A proline in a loop, next to a stretch of leucines, isoleucines and valines from strands and helices, marks the binding site on this target, a DUF2922 domain-containing protein from Lachnospiraceae. The binder is a 114-residue nanobody. All structures and binding effects here are inferred by computation, not observed.

Target: MEITKRSLVLVFGTPAGKEETITISNPGESLEGTQIKAVMDTVLATGAVGEKSAVDSIVGAKYVIQQVDEVNLEQA

Starting nanobody: QVQLVESGGGLVQAGGSLRLSCAASGSGFVPLRMGWYRQAPGKQRELVAAINIFGGTRYADSVKGRFTLSRDNAKNTVYLQMNSLKPEDTAVYYCNVDAGRSYWGQGTQVTVSS

Here is the predicted structure of the unmutated complex.
Amino acid sequence: MEITKRSLVLVFGTPAGKEETITISNPGESLEGTQIKAVMDTVLATGAVGEKSAVDSIVGAKYVIQQVDEVNLEQA
Amino acid sequence: QVQLVESGGGLVQAGGSLRLSCAASGSGFVPLRMGWYRQAPGKQRELVAAINIFGGTRYADSVKGRFTLSRDNAKNTVYLQMNSLKPEDTAVYYCNVDAGRSYWGQGTQVTVSS
């Protein structure tokens, strides 16, 4: 059983009521919520990342972890 | 948009050191990941080192223990300290910034003589 990917997903709201996300792969260990919030505040002040859509609010942040368990298909 | 200013390349003898700098400037961007790629003649461009906005780093196996990447978020600048240089490190080094879109520098030549 192996964790193959650990990502931090930052979730923002738009004026149209949709959500936009920013995903940071391998974000580092032991991040505090205040560190993550500071980056999210910087994104709000800048207004756009990637898709050029304005974001106007913070929805939240979450870790997404991908794990792969390989199945042995060999039989005797 | 985003402009990348690279500096620090050059010619150095094997065992020597160089420090590369890349400053990103512009408006309307957040540099989520900054780093360096390199391309030697006849080879594919490969990742050397990258650092995300939270300080998480990744290094190519061939440079671990010899190269150190750091960033100054206030200046949007990334630094690559290259120690114990080998002739195999000879390549054009390209700064890369990921801010939702990928931005590339023009490249700086690093030449390590034996």

Numbering is sequential along each chain, with no antibody scheme. Each mutant is made from and compared with the incumbent, the best design so far. Edited residues are the nanobody's, and the residues they contact are the target's.

Q: Asn52 in CDR2 rests against the target's Ile24 and Pro27 and hydrogen-bonds to the backbone of Asn26. What does Asn52 to Ile do?

A: It is predicted to destabilize the complex severely, and the start remains the incumbent. No reliable pose emerges. Isoleucine cannot make the side-chain hydrogen bond, and its branched shape may fit poorly against the loop.

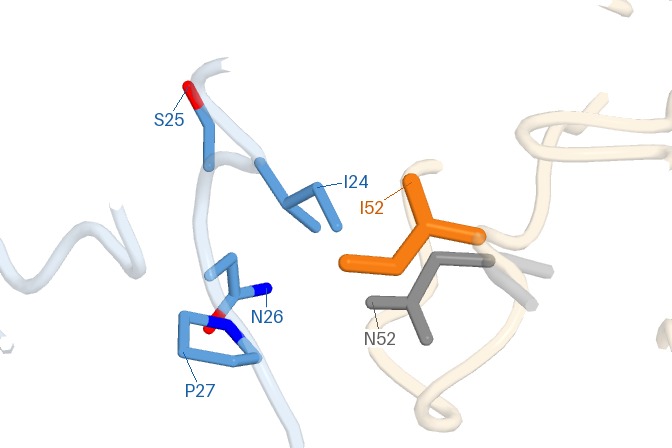
Asn52 to Ile near Ile24, Asn26 and Pro27, with the old side chain gray, the new one orange and target residues blue. Here and below, any dashes link polar atoms that lie close in one sampled model; a bond that most other predictions lack is treated as absent in the text.

Q: In CDR1, Gly28 grazes the target's Thr46 and Leu32 leans on Ile22. How do Gly28 to Met and Leu32 to Val fare together?

A: The pair is expected to hurt and is dropped. The binding pose is uncertain. Valine's shorter reach could weaken the Ile22 contact, but either edit may be responsible.

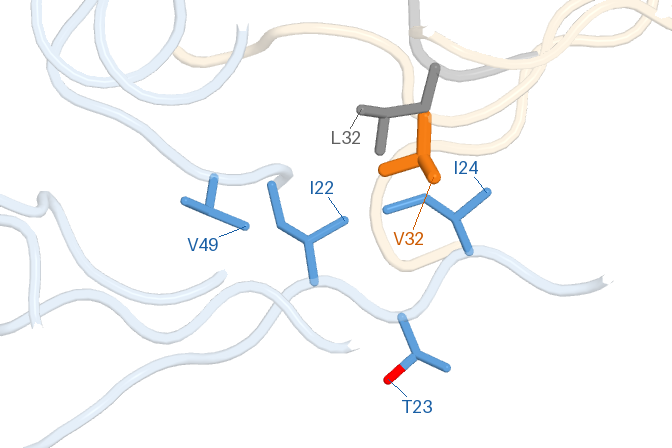
Leu32 to Val, with the target's Ile22, Ile24 and Val49.

Q: Thr57 in CDR2 brushes the target's Asn26. What follows from Thr57 to Leu?

A: Predicted binding holds steady, and the incumbent stays. Leu57 hydrogen-bonds to Asn26 through its backbone, which needs no particular side chain.

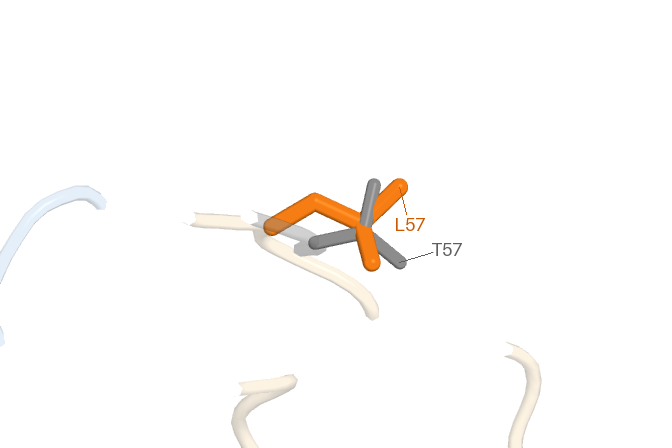
Thr57 to Leu, with no target residue close enough to draw.

Q: Gly100 in CDR3 lightly touches the target's Val49 and Gly50. What about Gly100 to Pro?

A: Neither gain nor loss is predicted, so it is not kept. Pro100 meets Ile22, while the nanobody's Arg101 and Ser102 form backbone hydrogen bonds with Val49 and Glu51, respectively. The contacts do not explain why these additions bring nothing.

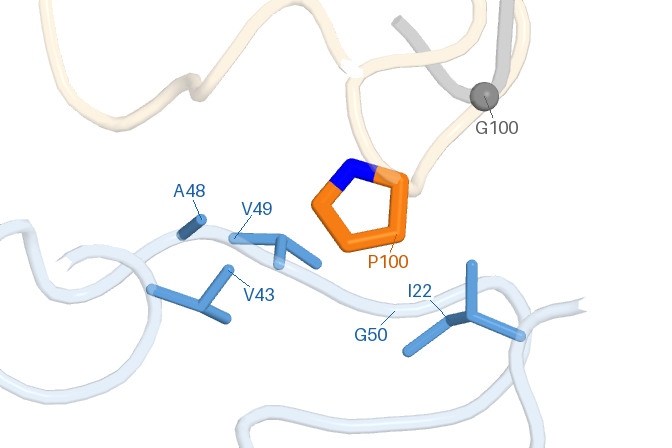
Gly100 to Pro, with the target's Ile22, Val49 and Gly50.

Q: Neither Arg33 in CDR1 nor Arg58 in CDR2 has a lasting target contact. What happens with Arg33 to Glu and Arg58 to Thr?

A: The mutant is expected to bind about as well as the incumbent, which stays. Glu33 just reaches Ser25, and Thr58 skims Asn26. Both probably lie too far out here for the charge change to matter.

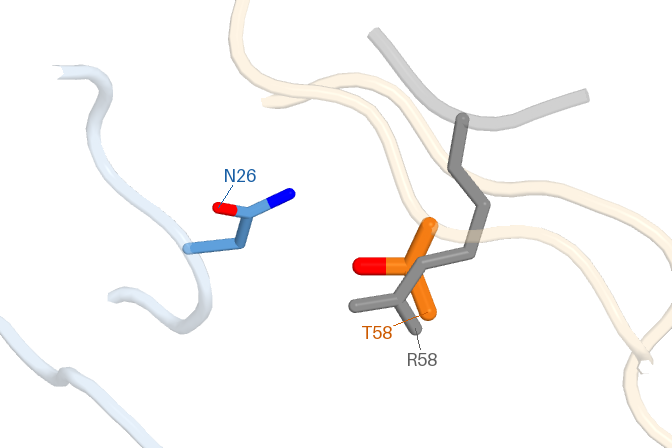
Arg58 to Thr, with the target's Asn26.

Q: Gly56 in CDR2 grazes the target's Asn26 and Pro27, and Arg58 has no firm partner. How do Gly56 to Phe and Arg58 to Lys compare?

A: They leave predicted binding much the same and are set aside. Phe56 lies across Asn26, Pro27 and the target's Gly28, Lys58 brushes Asn26, and the nanobody's Asn52 gains a hydrogen bond to Pro27's backbone. A ring on this fairly polar loop may bury too little hydrophobic surface to help.

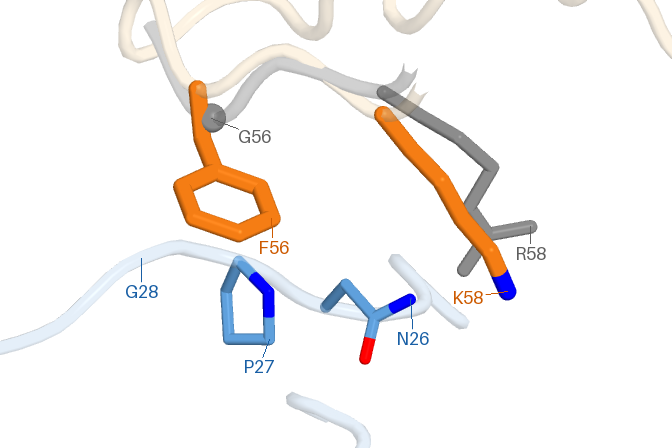
Gly56 to Phe and Arg58 to Lys, with the target's Asn26, Pro27 and Gly28.

Q: Asn52 still contacts the target's Ile24, Pro27 and Asn26 backbone. What does Asn52 to His do?

A: A large loss is predicted, and the edit is discarded. The nanobody cannot be placed with confidence. Histidine can hydrogen-bond, so polarity alone seems insufficient: its ring may be too big for the space.

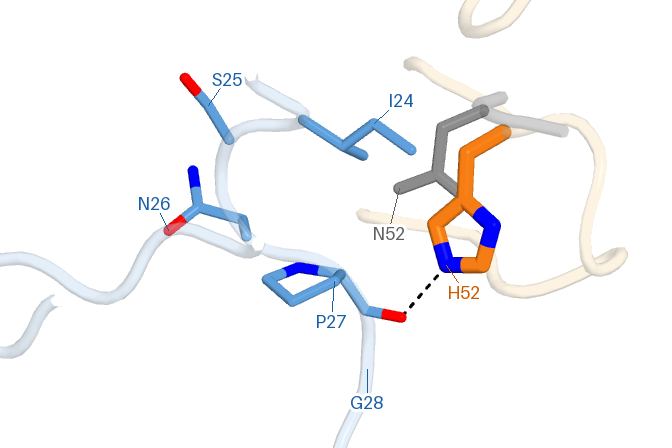
Asn52 to His, with the target's loop from Ser25 to Gly28 and nearby Ile24.

Q: Phe29 in CDR1 skims the target's Thr46, and Gly100 skims Val49 and Gly50. What comes of Phe29 to Leu with Gly100 to Ser?

A: Together they are predicted to diminish binding and are not kept. No dependable pose results. Such faint original contacts do not explain the loss, though either edit might reshape its loop.

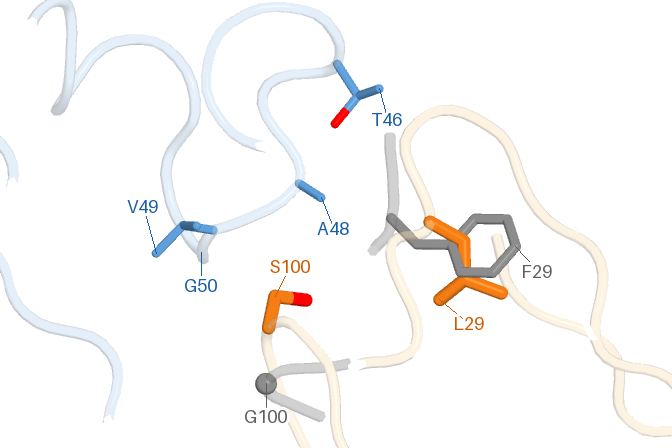
Gly100 to Ser and Phe29 to Leu, with the target's Thr46, Val49 and Gly50.

Q: Phe29 brushes the target's Thr46, and Arg101 in CDR3 brushes Gly50. How do Phe29 to Tyr and Arg101 to Trp fare?

A: This mutant is expected to hurt binding, so the incumbent stands. Tyr29 still only grazes Thr46, and Trp101 settles against Glu51. Losing a positive charge near that acid could be costly, as could disturbing Phe29, which also changes in the previous mutant.

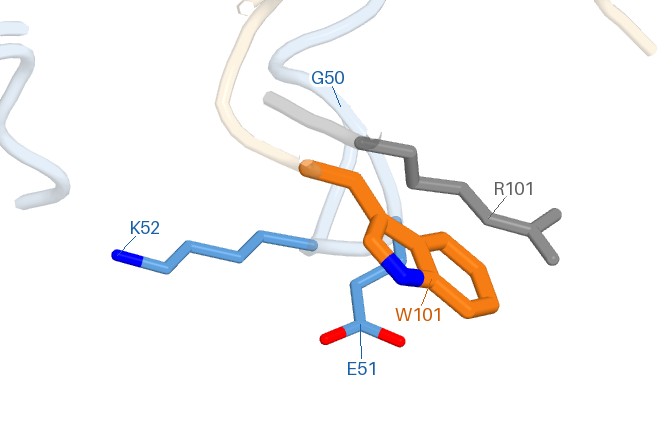
Arg101 to Trp, with the target's Gly50, Glu51 and Lys52.

Q: Leu32 leans on the target's Ile22, and Asn52 touches Ile24 and Pro27 while bonding to Asn26's backbone. What do Leu32 to Phe and Asn52 to Ser do?

A: They are predicted to stabilize the complex greatly, and this mutant becomes the incumbent. Phe32 spans Ile22, Ile24, Val39 and Val43, plausibly filling a hydrophobic hollow between strand and helix. Ser52 sits against Pro27 and hydrogen-bonds to its backbone.

Elsewhere in CDR2, Phe54 trades Ile24 for Gln35, Gly56 forms a backbone-to-backbone hydrogen bond with Pro27, and Arg58 meets Asn26. The smaller serine may let the loop reseat, but the credit belongs to the pair.

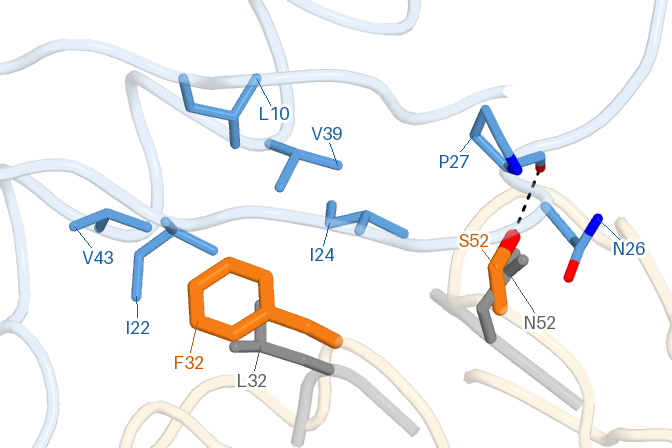
Asn52 to Ser and Leu32 to Phe, with the target's Ile22, Ile24, Pro27, Val39 and Val43.

Q: Phe32 now contacts the target's Ile22, Ile24, Val39 and Val43. What is the effect of Phe32 to Ser?

A: Predicted binding falls sharply, and Phe32 stays. The model finds no trustworthy pose. A small polar side chain presumably leaves the hydrophobic hollow unfilled.

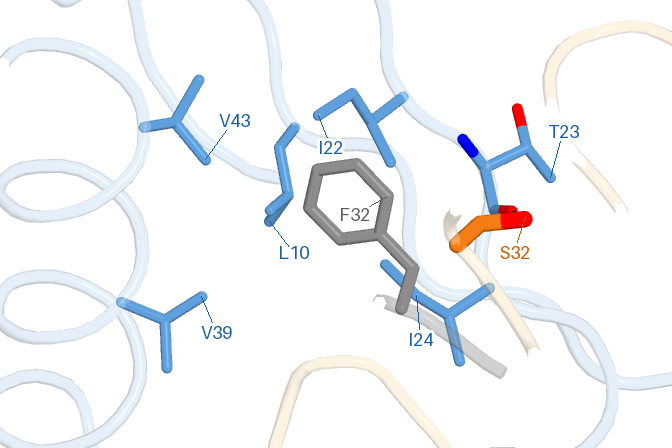
Phe32 to Ser, with the target's Ile22, Ile24, Val39 and Val43.

Q: Phe32 occupies that hollow, while Phe54 contacts the target's Leu8, Pro27, Leu31, Gln35, Ile36 and Val39. What about Phe32 to Arg with Phe54 to Ser?

A: The predicted loss is large, and both edits are rejected. The pose is again unresolved. Charged and polar groups probably suit these greasy surfaces poorly, although Phe54's share cannot be separated out.

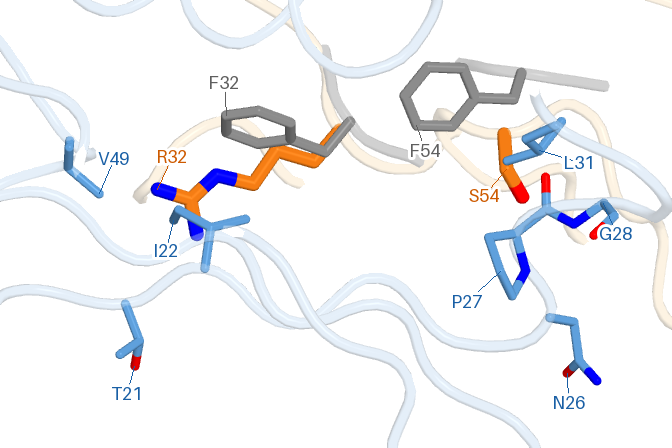
Phe32 to Arg and Phe54 to Ser, laid onto the earlier design's pose, with the target's Ile22, Pro27 and Leu31.

Q: In this incumbent, Gly100 grazes the target's Ile22 and Gly50. What does Gly100 to Lys do?

A: No real change is predicted, and glycine stays. Lys100 forms a salt bridge with Glu20 and lies along Ile22 and Val49. Surface salt bridges often barely repay the cost of shedding water and immobilizing a side chain, which may apply here.

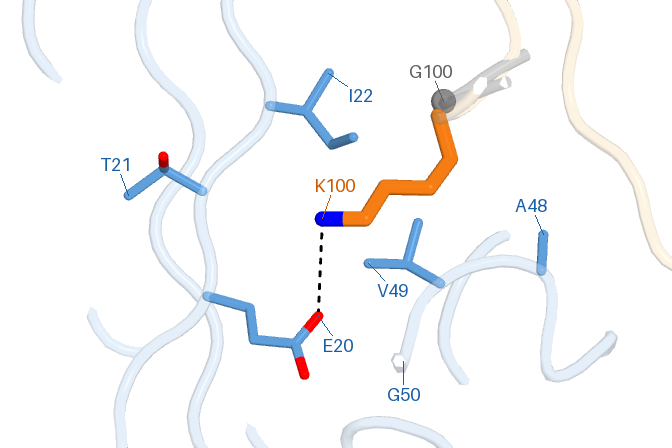
Gly100 to Lys, with the target's Glu20, Ile22 and Val49.

Q: Ser52 touches the target's Pro27 and bonds to its backbone, and Gly55 brushes the same proline. How do Ser52 to Ala and Gly55 to Ser fare?

A: They are predicted to destabilize the complex and are dropped. Ala52 still touches Pro27 but lacks the hydrogen bond, Ser55 only grazes it, and Phe54 loses contact with it. The missing hydroxyl is a plausible cause, as is the loss of glycine's flexibility.

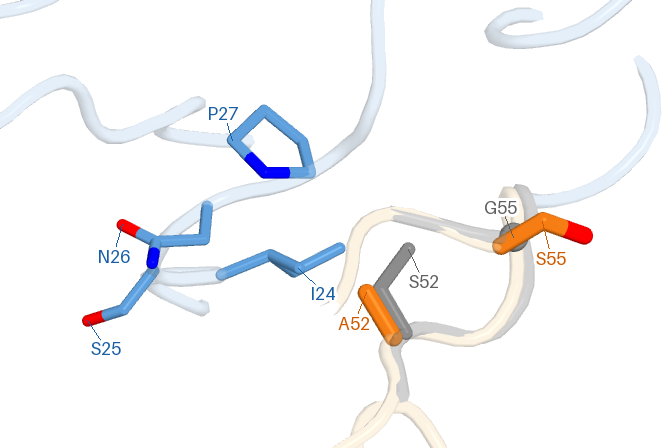
Ser52 to Ala and Gly55 to Ser, with the target's Asn26 and Pro27.

Q: Val30 in CDR1 rests on the target's Val43, and Arg58 on Asn26. What follows from Val30 to Gln and Arg58 to Gly?

A: The pair is expected to hurt badly, leaving the incumbent in place. Gln30 merely skims Val39, Thr42 and Val43, and Gly58 hardly reaches Asn26. A polar amide likely suits the helix less than valine does, but both positions lose packing.

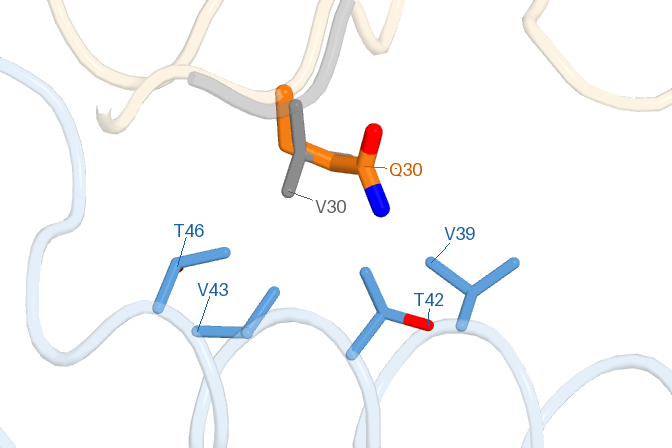
Val30 to Gln, with the target's Val39, Thr42, Val43 and Thr46.

Q: The nanobody's Gly28 grazes the target's Thr46, and Ala99 in CDR3 grazes Gly50. What do Gly28 to Tyr and Ala99 to Phe do?

A: They are predicted to diminish binding greatly, and neither is kept. Tyr28 lies against Thr46 and Phe99 against Val49 and Gly50, while Phe54 loses Gln35. The added bulk may shift the nanobody, though the contacts do not clearly account for so large a loss.

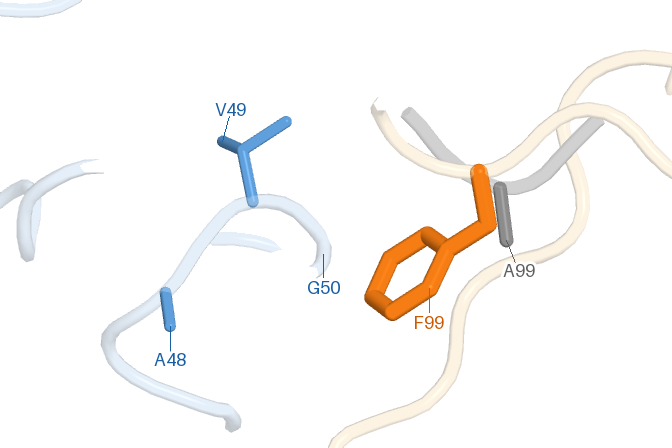
Ala99 to Phe, with the target's Ala48, Val49 and Gly50.

Q: Ser52 bonds to the backbone of the target's Pro27, and Arg58 lies against Asn26. What happens with Ser52 to Asn and Arg58 to Glu?

A: A loss is predicted, so the incumbent holds. Asn52 touches Ile24 and Pro27 and bonds to the backbones of Ser25 and Asn26, while Glu58 has no steady partner. Thr57 gains a backbone bond to Asn26, but Gly56 loses its bond to Pro27. Phe54 swaps Gln35 for Ile24, which Phe32 no longer reaches. This resembles the starting arrangement, suggesting that residue 52 sets how CDR2 sits, though Glu58 may contribute.

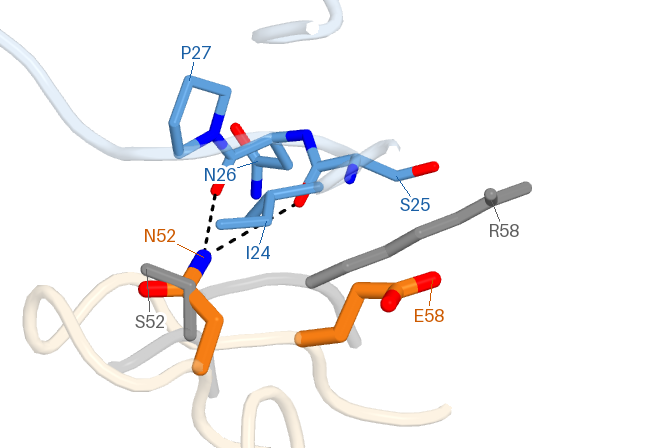
Ser52 to Asn and Arg58 to Glu, with the target's Ile24, Ser25, Asn26 and Pro27.

Q: The nanobody's Gly28 still only brushes the target's Thr46. What does Gly28 to His do?

A: It is predicted to boost binding, and this mutant becomes the incumbent. His28 hydrogen-bonds to Thr46's backbone at the end of the helix, where carbonyls often lack partners. That bond is the likely reason. Methionine cannot donate one, and tyrosine only leans on Thr46, though both are tried only alongside other edits.

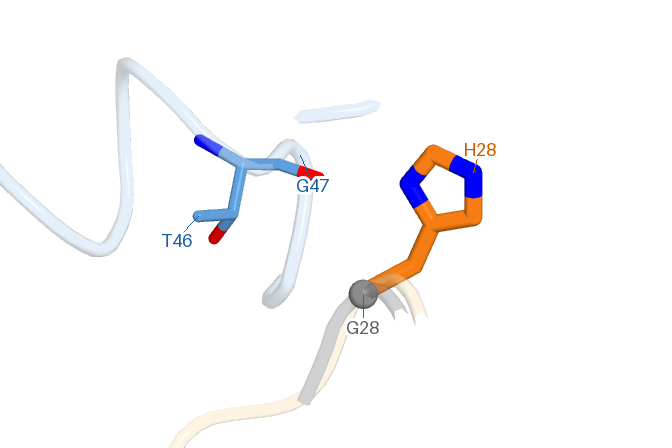
Gly28 to His, with the target's Thr46 and Gly47.

That mutant is the best design overall. It carries Gly28 to His, Leu32 to Phe and Asn52 to Ser, has a confidently modelled interface, and shows a large predicted gain over the start.

Final nanobody: QVQLVESGGGLVQAGGSLRLSCAASGSHFVPFRMGWYRQAPGKQRELVAAISIFGGTRYADSVKGRFTLSRDNAKNTVYLQMNSLKPEDTAVYYCNVDAGRSYWGQGTQVTVSS

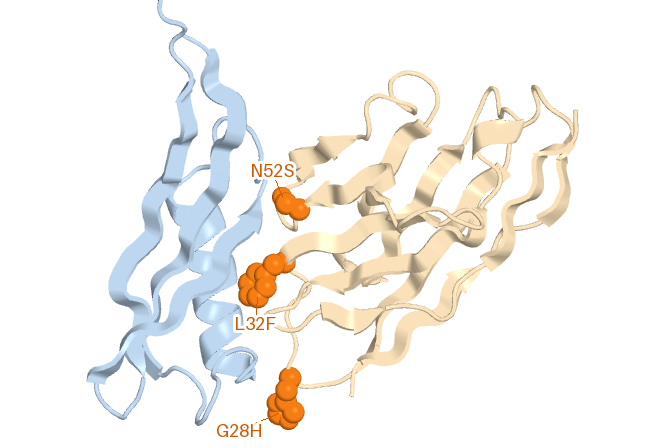
The whole final complex, with the target pale blue, the nanobody pale orange and side chains that differ from the start as orange spheres.

For this target, the predictions favor a hydrophobic center supplied by CDR1 and CDR2. The nanobody's Phe32 covers the target's Ile22, Ile24, Val39, Val43 and Val49, while Phe54 covers the patch around Leu8, Leu31 and Ile36. Val30, against Val43 and Ala48, and Ile53, against Val39, complete it. At the rim, the predictions favor hydrogen bonds to target backbone: histidine at 28 for Thr46, and a small polar serine at 52 for Pro27, supported by Gly56's backbone and by Arg58 against Asn26.

They disfavor serine at 32 and isoleucine or histidine at 52. Polar replacements at 30 and 54, arginine at 32 and changes to Phe29 also look unwise, though that evidence comes from paired edits. Extra contacts through CDR3 bring no predicted gain in these mutants, so the predictions favor filling the hydrophobic center and matching the exposed backbone beside it.